Redesigning a minibinder against an archaeal RidA family protein

A methionine, flanked along its helix by glutamates, offers a hydrophobic foothold on this RidA family protein from a Nitrososphaeria archaeon. The starting minibinder, 69 residues long, lays two strands across it.

Target sequence: MVRFMTELRRHFSPSFGRRPYVSHATIVGDLVFVCGMGPNDLDADVEIQTEQTIMNIKTILEEVGSSLSKVAKVVVYLKDVSDYERMNNVYSKYFTDNPPARTCVQSTSPLHYLGQRVEMDVIAVIDRGSREKEVKHI

Starting binder: MKELKDGIYEAVLEEKPSERYAIFKLPKVVGDESYPVQYFVAIKKNGKYRARVLGEIIYLDDNANFVDP

This is the structural model for those sequences.
């Protein structure tokens, strides 16, 4: 028998600015959905922007008990598809063993900031073992 | 250590992929633990790493010490 009700948690990261209409992540059962994350320095080249984007995602994942190694799906949004190889050179450093499923698309909008070359969102797994790690304090 | 936004933080070098930038951790200093841990990329210019974290601009030297602009 499958349970028909699943908890939905919303995570607002202490590391990033808040928007009233976006959670940084949501958790549904064992799945974590991370919002679209971008770089910090919009005048940096695509390699640095990709590095920043992945590090911002890593921060959010670790805040909720996940990690880059637990990512199941990545969507990569590129301002210009000509950046594909340069983006991959950085991306592959983080997603080489047991890589996630991936979609990569060119998007002229809504990459929202002038100079932004890359954005990513991810779906990851959270280890329910965090509940089992909860130690009784006697 | 440096006072930022909501506490006192250290910067810890995580990785140096190139001479152009480095990846740091920003643990919040509460006893011996890191709470919360933010990862950030700082771009090296004029001998200093510069990054925007927690709504502020910070500068670091090669040893992850906070320095003035």
């Amino acid at each position: 028998m499958v349970r028909f009700m699943t908890e939905l948690r919303r995570h607002f990261s202490p590391s990033f600015g808040r928007r009233p209409y976006v959670s940084h992540a949501t958790i549904v059962g064992d799945l974590v959905f991370v919002c679209g994350m971008g770089p910090n320095d919009l005048d940096a080249d695509v390699e640095i922007q990709t590095e920043q984007t992945i590090m911002n995602i890593k921060t959010i994942l670790e805040e909720v008990g996940s990690s880059l190694s637990k990512v199941a799906k990545v969507v990569v949004y590129l301002k210009d598809v000509s950046d594909y190889e340069r983006m991959n050179n950085v991306y592959s450093k983080y997603f080489t063993d047991n890589p996630p499923a991936r979609t990569c698309v060119q998007s002229t909008s809504p990459l929202h900031y002038l100079g932004q070359r890359v954005e990513m969102d991810v779906i990851a797994v959270i280890d329910r073992g965090s509940r089992e790690k909860e130690v009784k304090h006697i | 250590m440096k006072e930022l936004k909501d506490g006192i933080y250290e910067a810890v070098l995580e990785e140096k992929p190139s001479e152009r930038y480095a990846i740091f951790k920003l643990p919040k200093v509460v006893g011996d633990e890191s709470y919360p841990v933010q990862y950030f990329v700082a771009i090296k210019k004029n001998g200093k790493y510069r990054a925007r974290v927690l709504g502020e601009i910070i500068y670091l030297d090669d040893n992850a010490n906070f320095v003035d602009p």

Nothing here is measured: every structure and outcome comes from computational prediction. Each variant is compared with the baseline, the best design up to that point. Changed residues always belong to the binder, and the partners they touch belong to the target.

Variant 1. What happens on changing proline 17 to glycine and valine 41 to threonine? Pro17 only grazes the target's Glu51 and Lys93, while Val41 rests on Glu51, Gln52 and Met55. Result: The pair is computed to be strongly unfavorable, with no reliable binding pose. Glycine may loosen the loop, and threonine's hydroxyl may suit the methionine poorly.

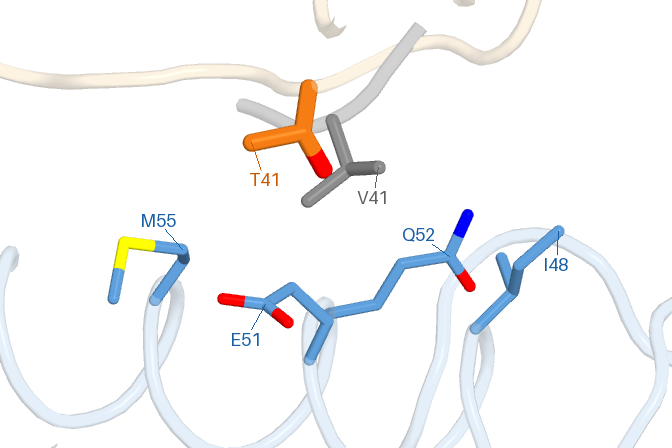
Valine 41 to threonine, drawn on the baseline's pose near target Glu51, Gln52 and Met55, with the old side chain gray, the new orange and target residues blue. Each close-up shows one of several predicted models, with close polar atoms joined by dashes; a bond that most other predictions lack is treated as absent in the text.

Variant 2. How does the binder fare with proline 27 to tyrosine and glutamine 38 to arginine? Pro27 has no steady partner; Gln38 touches the target's Ser15 and Thr59. Result: It outperforms by a wide margin in silico and becomes the baseline. Arg38 keeps both contacts, reaches Phe16 and hydrogen-bonds to Asn56, while the binder's Val37 gains a backbone hydrogen bond to Ser15. Tyr27 makes no steady contact, but removing proline may regularize its strand. Either change could be responsible.

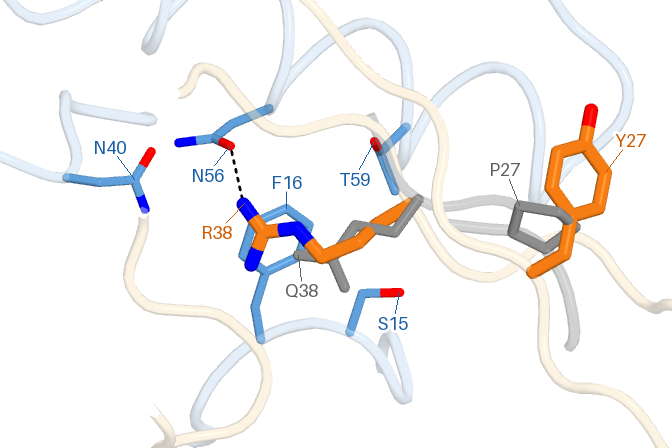
Glutamine 38 to arginine and proline 27 to tyrosine, with target Ser15, Phe16, Asn56 and Thr59.

Variant 3. What follows from tyrosine 21 to phenylalanine and isoleucine 23 to tyrosine? Tyr21 lies against Ile48 and Glu51, hydrogen-bonding to the latter; Ile23 touches Glu51 and Met55. Result: The variant is far inferior by the score and cannot be placed confidently. Phenylalanine lacks the bonding hydroxyl, and a ring at 23 may crowd the helix.

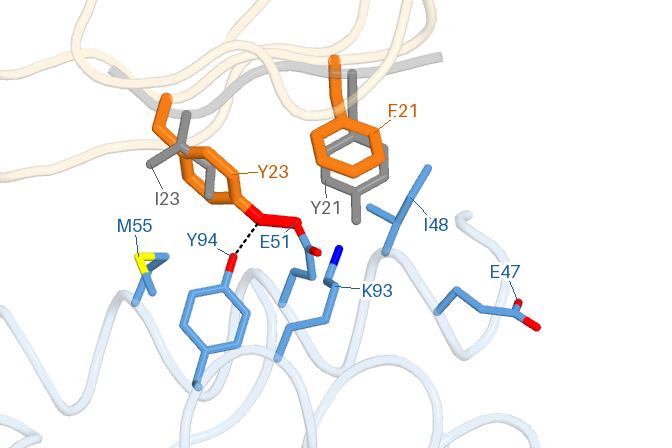
Tyrosine 21 to phenylalanine and isoleucine 23 to tyrosine, near target Ile48, Glu51 and Met55.

Variant 4. What do arginine 20 to glutamate and tyrosine 39 to glutamate do? Arg20 forms a salt bridge with Asp45. Tyr39 covers Met55, Lys58, Thr59 and Glu62, hydrogen-bonding to the last two. Result: The design underperforms badly in silico, leaving its pose uncertain. Both new carboxylates would face acidic target residues, so repulsion is plausible.

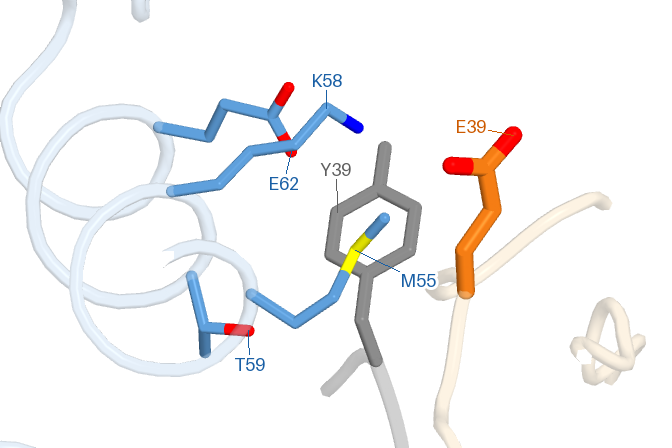
Tyrosine 39 to glutamate, beside target Met55, Lys58, Thr59 and Glu62.

Variant 5. Does serine 34 to alanine matter? This strand serine has no steady partner. Result: The change is computed to be favorable and is carried forward. Ala34 pairs backbone to backbone with Lys136 and touches Ile138, both in the target's C-terminal tail. The binder's Asp32 also bonds to the tail's backbone, and Tyr27 and Val29 pack against the tail. A nonpolar methyl probably lets that segment settle alongside the strand.

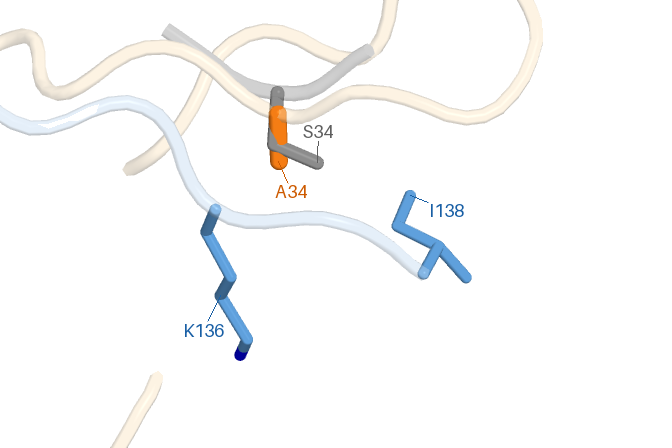
Serine 34 to alanine, with target Lys136 and Ile138.

Variant 6. What about glutamate 10 to aspartate with tyrosine 21 to phenylalanine? Glu10 now forms a salt bridge with Lys136, and Tyr21 still bonds to Glu51. Result: By the score this is much inferior, and no dependable pose emerges. Phe21 recurs from variant 3, casting suspicion on the missing hydroxyl without isolating it.

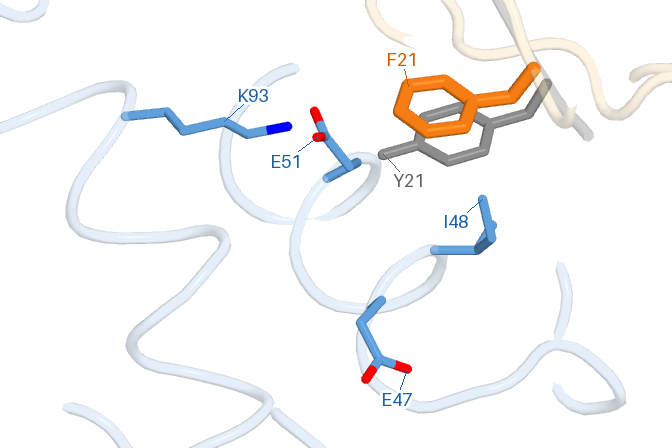
Tyrosine 21 to phenylalanine, near target Glu47, Ile48 and Glu51.

Variant 7. How do glutamate 14 to isoleucine and serine 18 to lysine turn out? Neither original residue steadily touches the target. Result: Together they outperform in silico, giving a new baseline. Lys18 forms a salt bridge with Glu47, as does the binder's Arg20, though Arg20 also comes near the target's like-charged Arg86. Charge pairing is a likely reason, but Ile14, which lacks a partner, could help by stabilizing its strand.

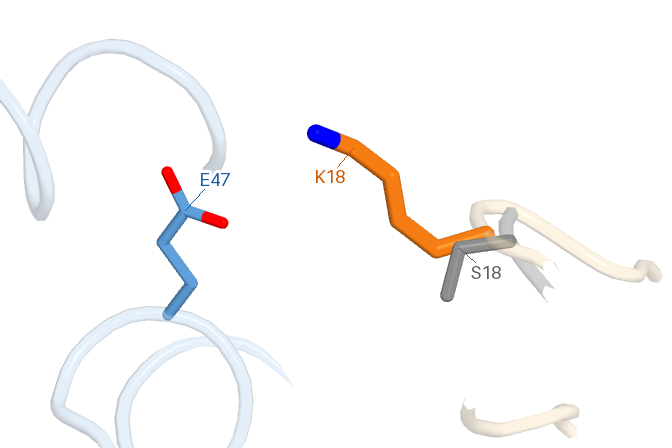
Serine 18 to lysine, with target Glu47.

Variant 8. What is the effect of isoleucine 8 to leucine and arginine 38 to glutamine? Ile8 has no steady partner; Arg38 touches Ser15, Phe16, Asn56 and Thr59. Result: The pair is computed to be about neutral, and the baseline stays. Gln38 keeps only Ser15 and Thr59, and Leu8 adds no contact. Arginine's extra reach seems dispensable here, so it may not explain variant 2.

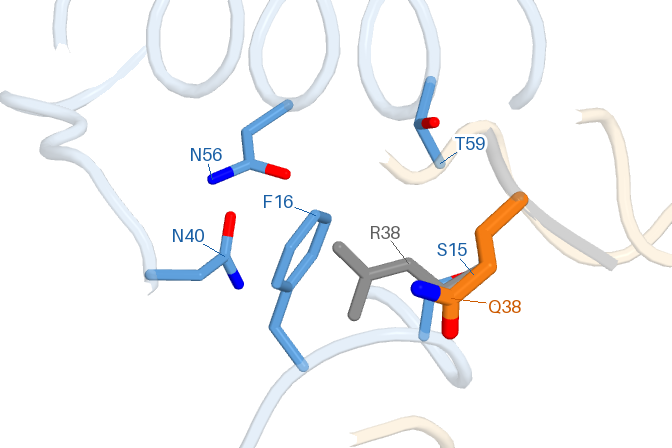
Arginine 38 to glutamine, near target Ser15, Phe16, Asn56 and Thr59.

Variant 9. What comes of tyrosine 27 to leucine? The tyrosine now hydrogen-bonds to Glu134 and leans on Lys136. Result: Leucine is inferior by the score. It makes no steady contact, and although the binder's Pro36 gains His137, Glu33 and Tyr35 lose tail contacts and Lys25 loses its bridge to Glu62. The ring and hydroxyl probably help position the tail.

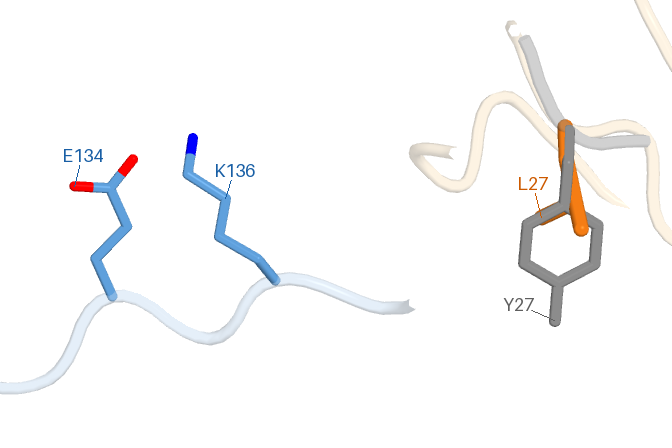
Tyrosine 27 to leucine, with target Glu134 and Lys136.

Variant 10. How does the design respond to glutamate 10 to alanine and glutamate 15 to tyrosine? These form salt bridges with Lys136 and Lys93, respectively. Result: It underperforms severely in silico. Both bridges vanish, and Tyr15 instead packs against and hydrogen-bonds to Tyr94. The binder's Val41 and Ile43 lose the target's Met55 and Asp41, suggesting that the new ring shifts the fit.

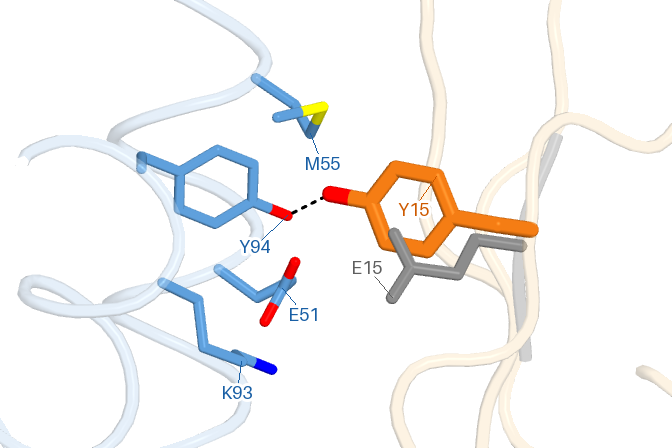
Glutamate 15 to tyrosine, near target Lys93 and Tyr94.

Variant 11. What does glutamate 10 to proline do alone? Glu10's partner is Lys136. Result: The score is essentially level, so the baseline stands. Pro10 has no steady contact. This bridge appears expendable, which points toward positions 21 and 15 as the trouble in variants 6 and 10.

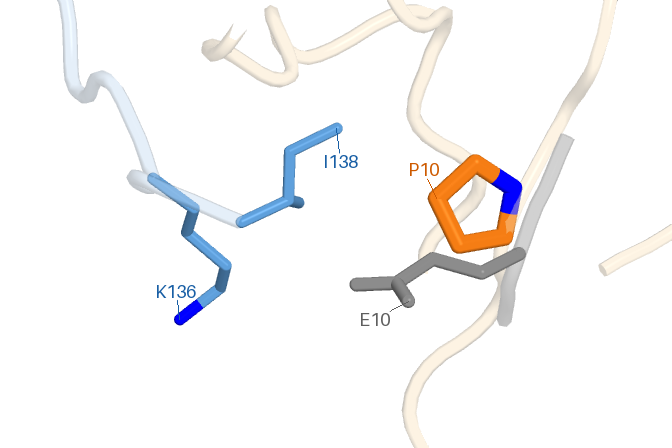
Glutamate 10 to proline, with target Lys136 and Ile138.

Variant 12. Where do arginine 20 to histidine and tyrosine 21 to valine lead? Arg20 bridges to Asp45 and Glu47, both residues touch Ile48, and Tyr21 bonds to Glu51. Result: The combination is computed to be very unfavorable, with no trustworthy pose. Histidine is shorter and mostly uncharged, and valine cannot replace the hydrogen bond, so either loss might matter.

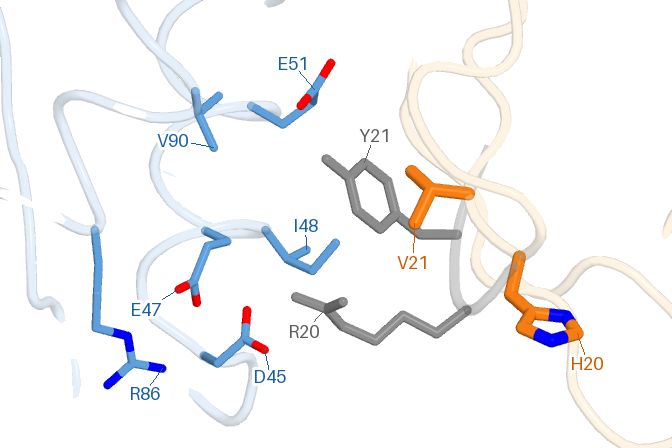
Arginine 20 to histidine and tyrosine 21 to valine, near target Asp45, Glu47, Ile48 and Glu51.

Variant 13. And glutamate 10 to glutamine? The baseline's Glu10 still pairs with Lys136. Result: The two designs perform about equally in silico, and the change is not kept. Gln10 merely brushes Lys136 and Ile138, again suggesting that this charge contributes little.

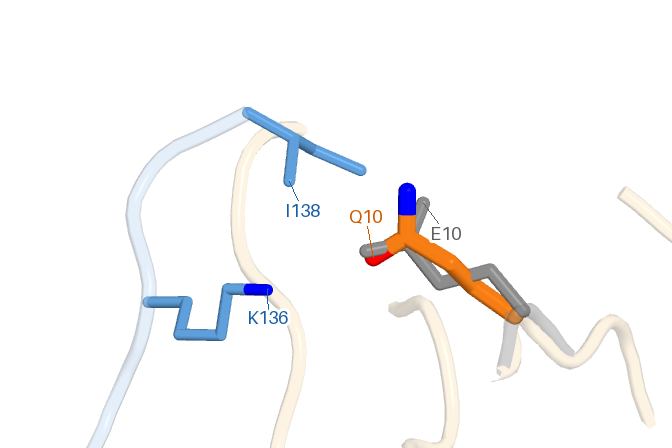
Glutamate 10 to glutamine, beside target Lys136 and Ile138.

Variant 14. What happens with glutamate 33 to tyrosine and arginine 38 to tyrosine? Glu33 rests on Val135 and His137; Arg38 reaches Ser15, Phe16, Asn56 and Thr59. Result: This variant is inferior by the score. Tyr33 keeps the same partners, Tyr38 loses Phe16 and Asn56, and the binder's Val41 leaves Met55. Glutamine gave up the same partners at 38 harmlessly, so ring bulk at either position is a likelier cause.

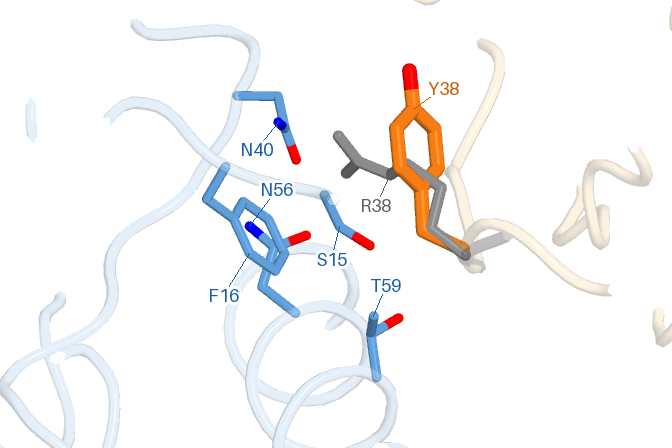
Arginine 38 to tyrosine, near target Ser15, Phe16, Asn56 and Thr59.

Variant 15. How do arginine 38 to glutamate and tyrosine 39 to glutamate fare? Arg38 bonds to Asn56, and Tyr39 spans the helix from Met55 to Glu62. Result: They are computed to be highly unfavorable, and the placement is unreliable. As in variant 4, Glu39 removes a broad ring and would bring negative charge near Glu62; Glu38 may compound that.

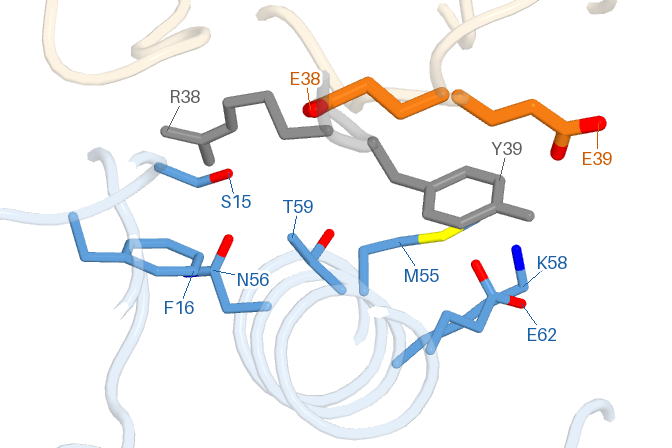
Arginine 38 to glutamate and tyrosine 39 to glutamate, near target Asn56, Thr59 and Glu62.

Variant 16. What results from glutamate 15 to glutamine and lysine 25 to tryptophan? Glu15 pairs with Lys93, and Lys25 with both Glu62 and Glu134. Result: The variant greatly underperforms in silico and finds no convincing pose. Neither replacement can form a salt bridge, and tryptophan may also obstruct the space between helix and tail.

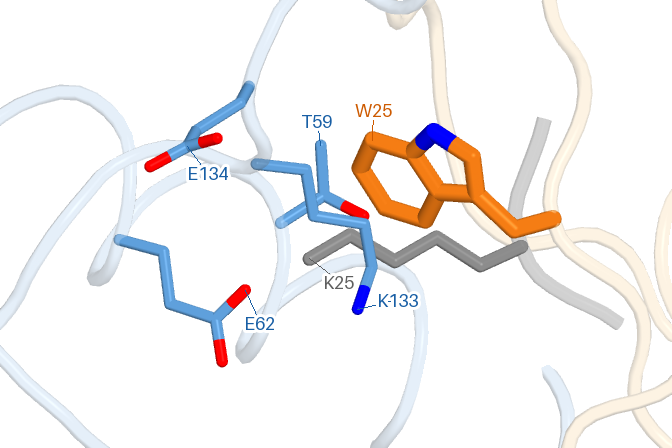
Lysine 25 to tryptophan, with target Glu62 and Glu134.

Variant 17. What about glutamate 15 to leucine and tyrosine 21 to aspartate? Glu15 bridges to Lys93, while Tyr21 contacts Ile48 and Glu51. Result: The score marks this as far inferior, with the pose unresolved. Leucine cannot pair with the lysine, and aspartate would probably repel Glu51.

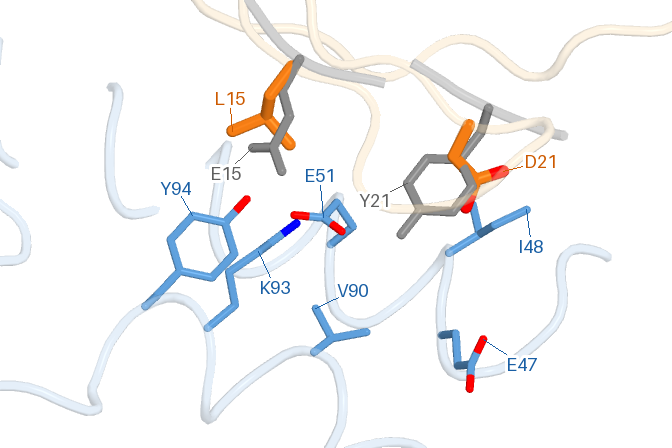
Glutamate 15 to leucine and tyrosine 21 to aspartate, drawn on the baseline's pose near target Ile48, Glu51 and Lys93.

Variant 18. What does tyrosine 39 to histidine do? Tyr39 packs along Met55, Lys58, Thr59 and Glu62, with hydrogen bonds to the last two. Result: The change is computed to be unfavorable. His39 retains only Met55 and Lys58. The binder's Arg38 gains a bond to Thr59, but Ile23 loses Met55, Lys25 loses Glu62 and Val37 loses Ser15. The smaller ring probably cannot span the helix as tyrosine does.

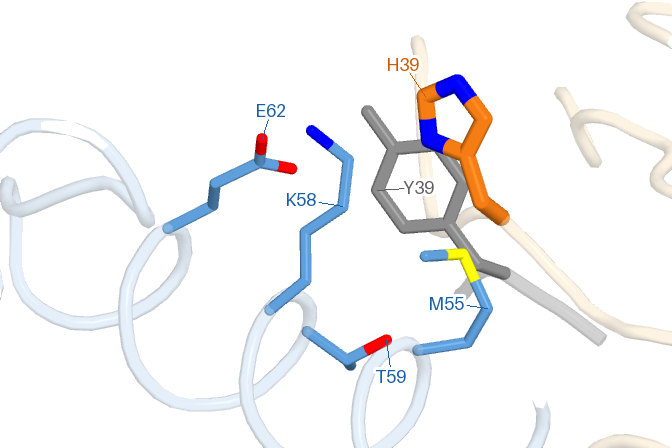
Tyrosine 39 to histidine, beside target Met55, Lys58, Thr59 and Glu62.

The best design is variant 7, which carries Ile14, Lys18, Tyr27, Ala34 and Arg38. It is far superior to the start by the score, and its interface is predicted with confidence.

Final binder: MKELKDGIYEAVLIEKPKERYAIFKLYKVVGDEAYPVRYFVAIKKNGKYRARVLGEIIYLDDNANFVDP

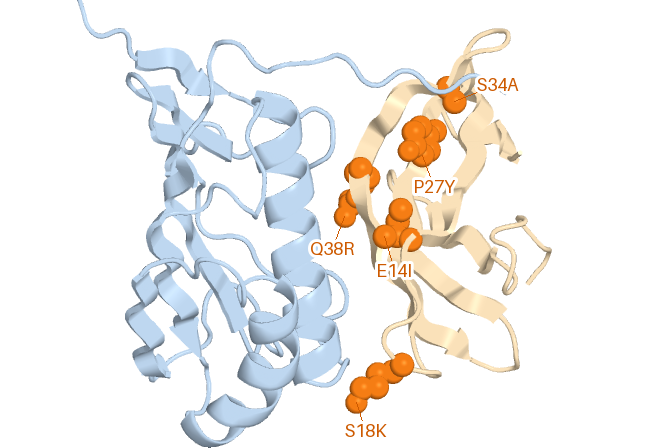
The final complex, with the target pale blue, the binder pale orange and side chains that differ from the start as orange spheres.

Against this target, the predictions favor covering the helix around Met55 with compact hydrophobic residues at binder positions 23 and 41, flanked by tyrosines at 21 and 39 that hydrogen-bond to Glu51 and Glu62. They favor complementary charges around that core: positive at 18 and 20 for the target's Glu47 and Asp45, positive at 25 for Glu62 and Glu134, and negative at 15 for Lys93. Alanine at 34 and tyrosine at 27 help hold the target's tail. Single changes support positions 27, 34 and 39; the other preferences rest on paired changes.

Binder position 10 tolerates proline or glutamine, and 38 appears to accept arginine or glutamine. The predictions argue against acids at 20, 21 or 39, against trading the tyrosines at 21, 27 and 39 for smaller side chains and, more tentatively, against bulky rings at 15, 23, 25 or 38.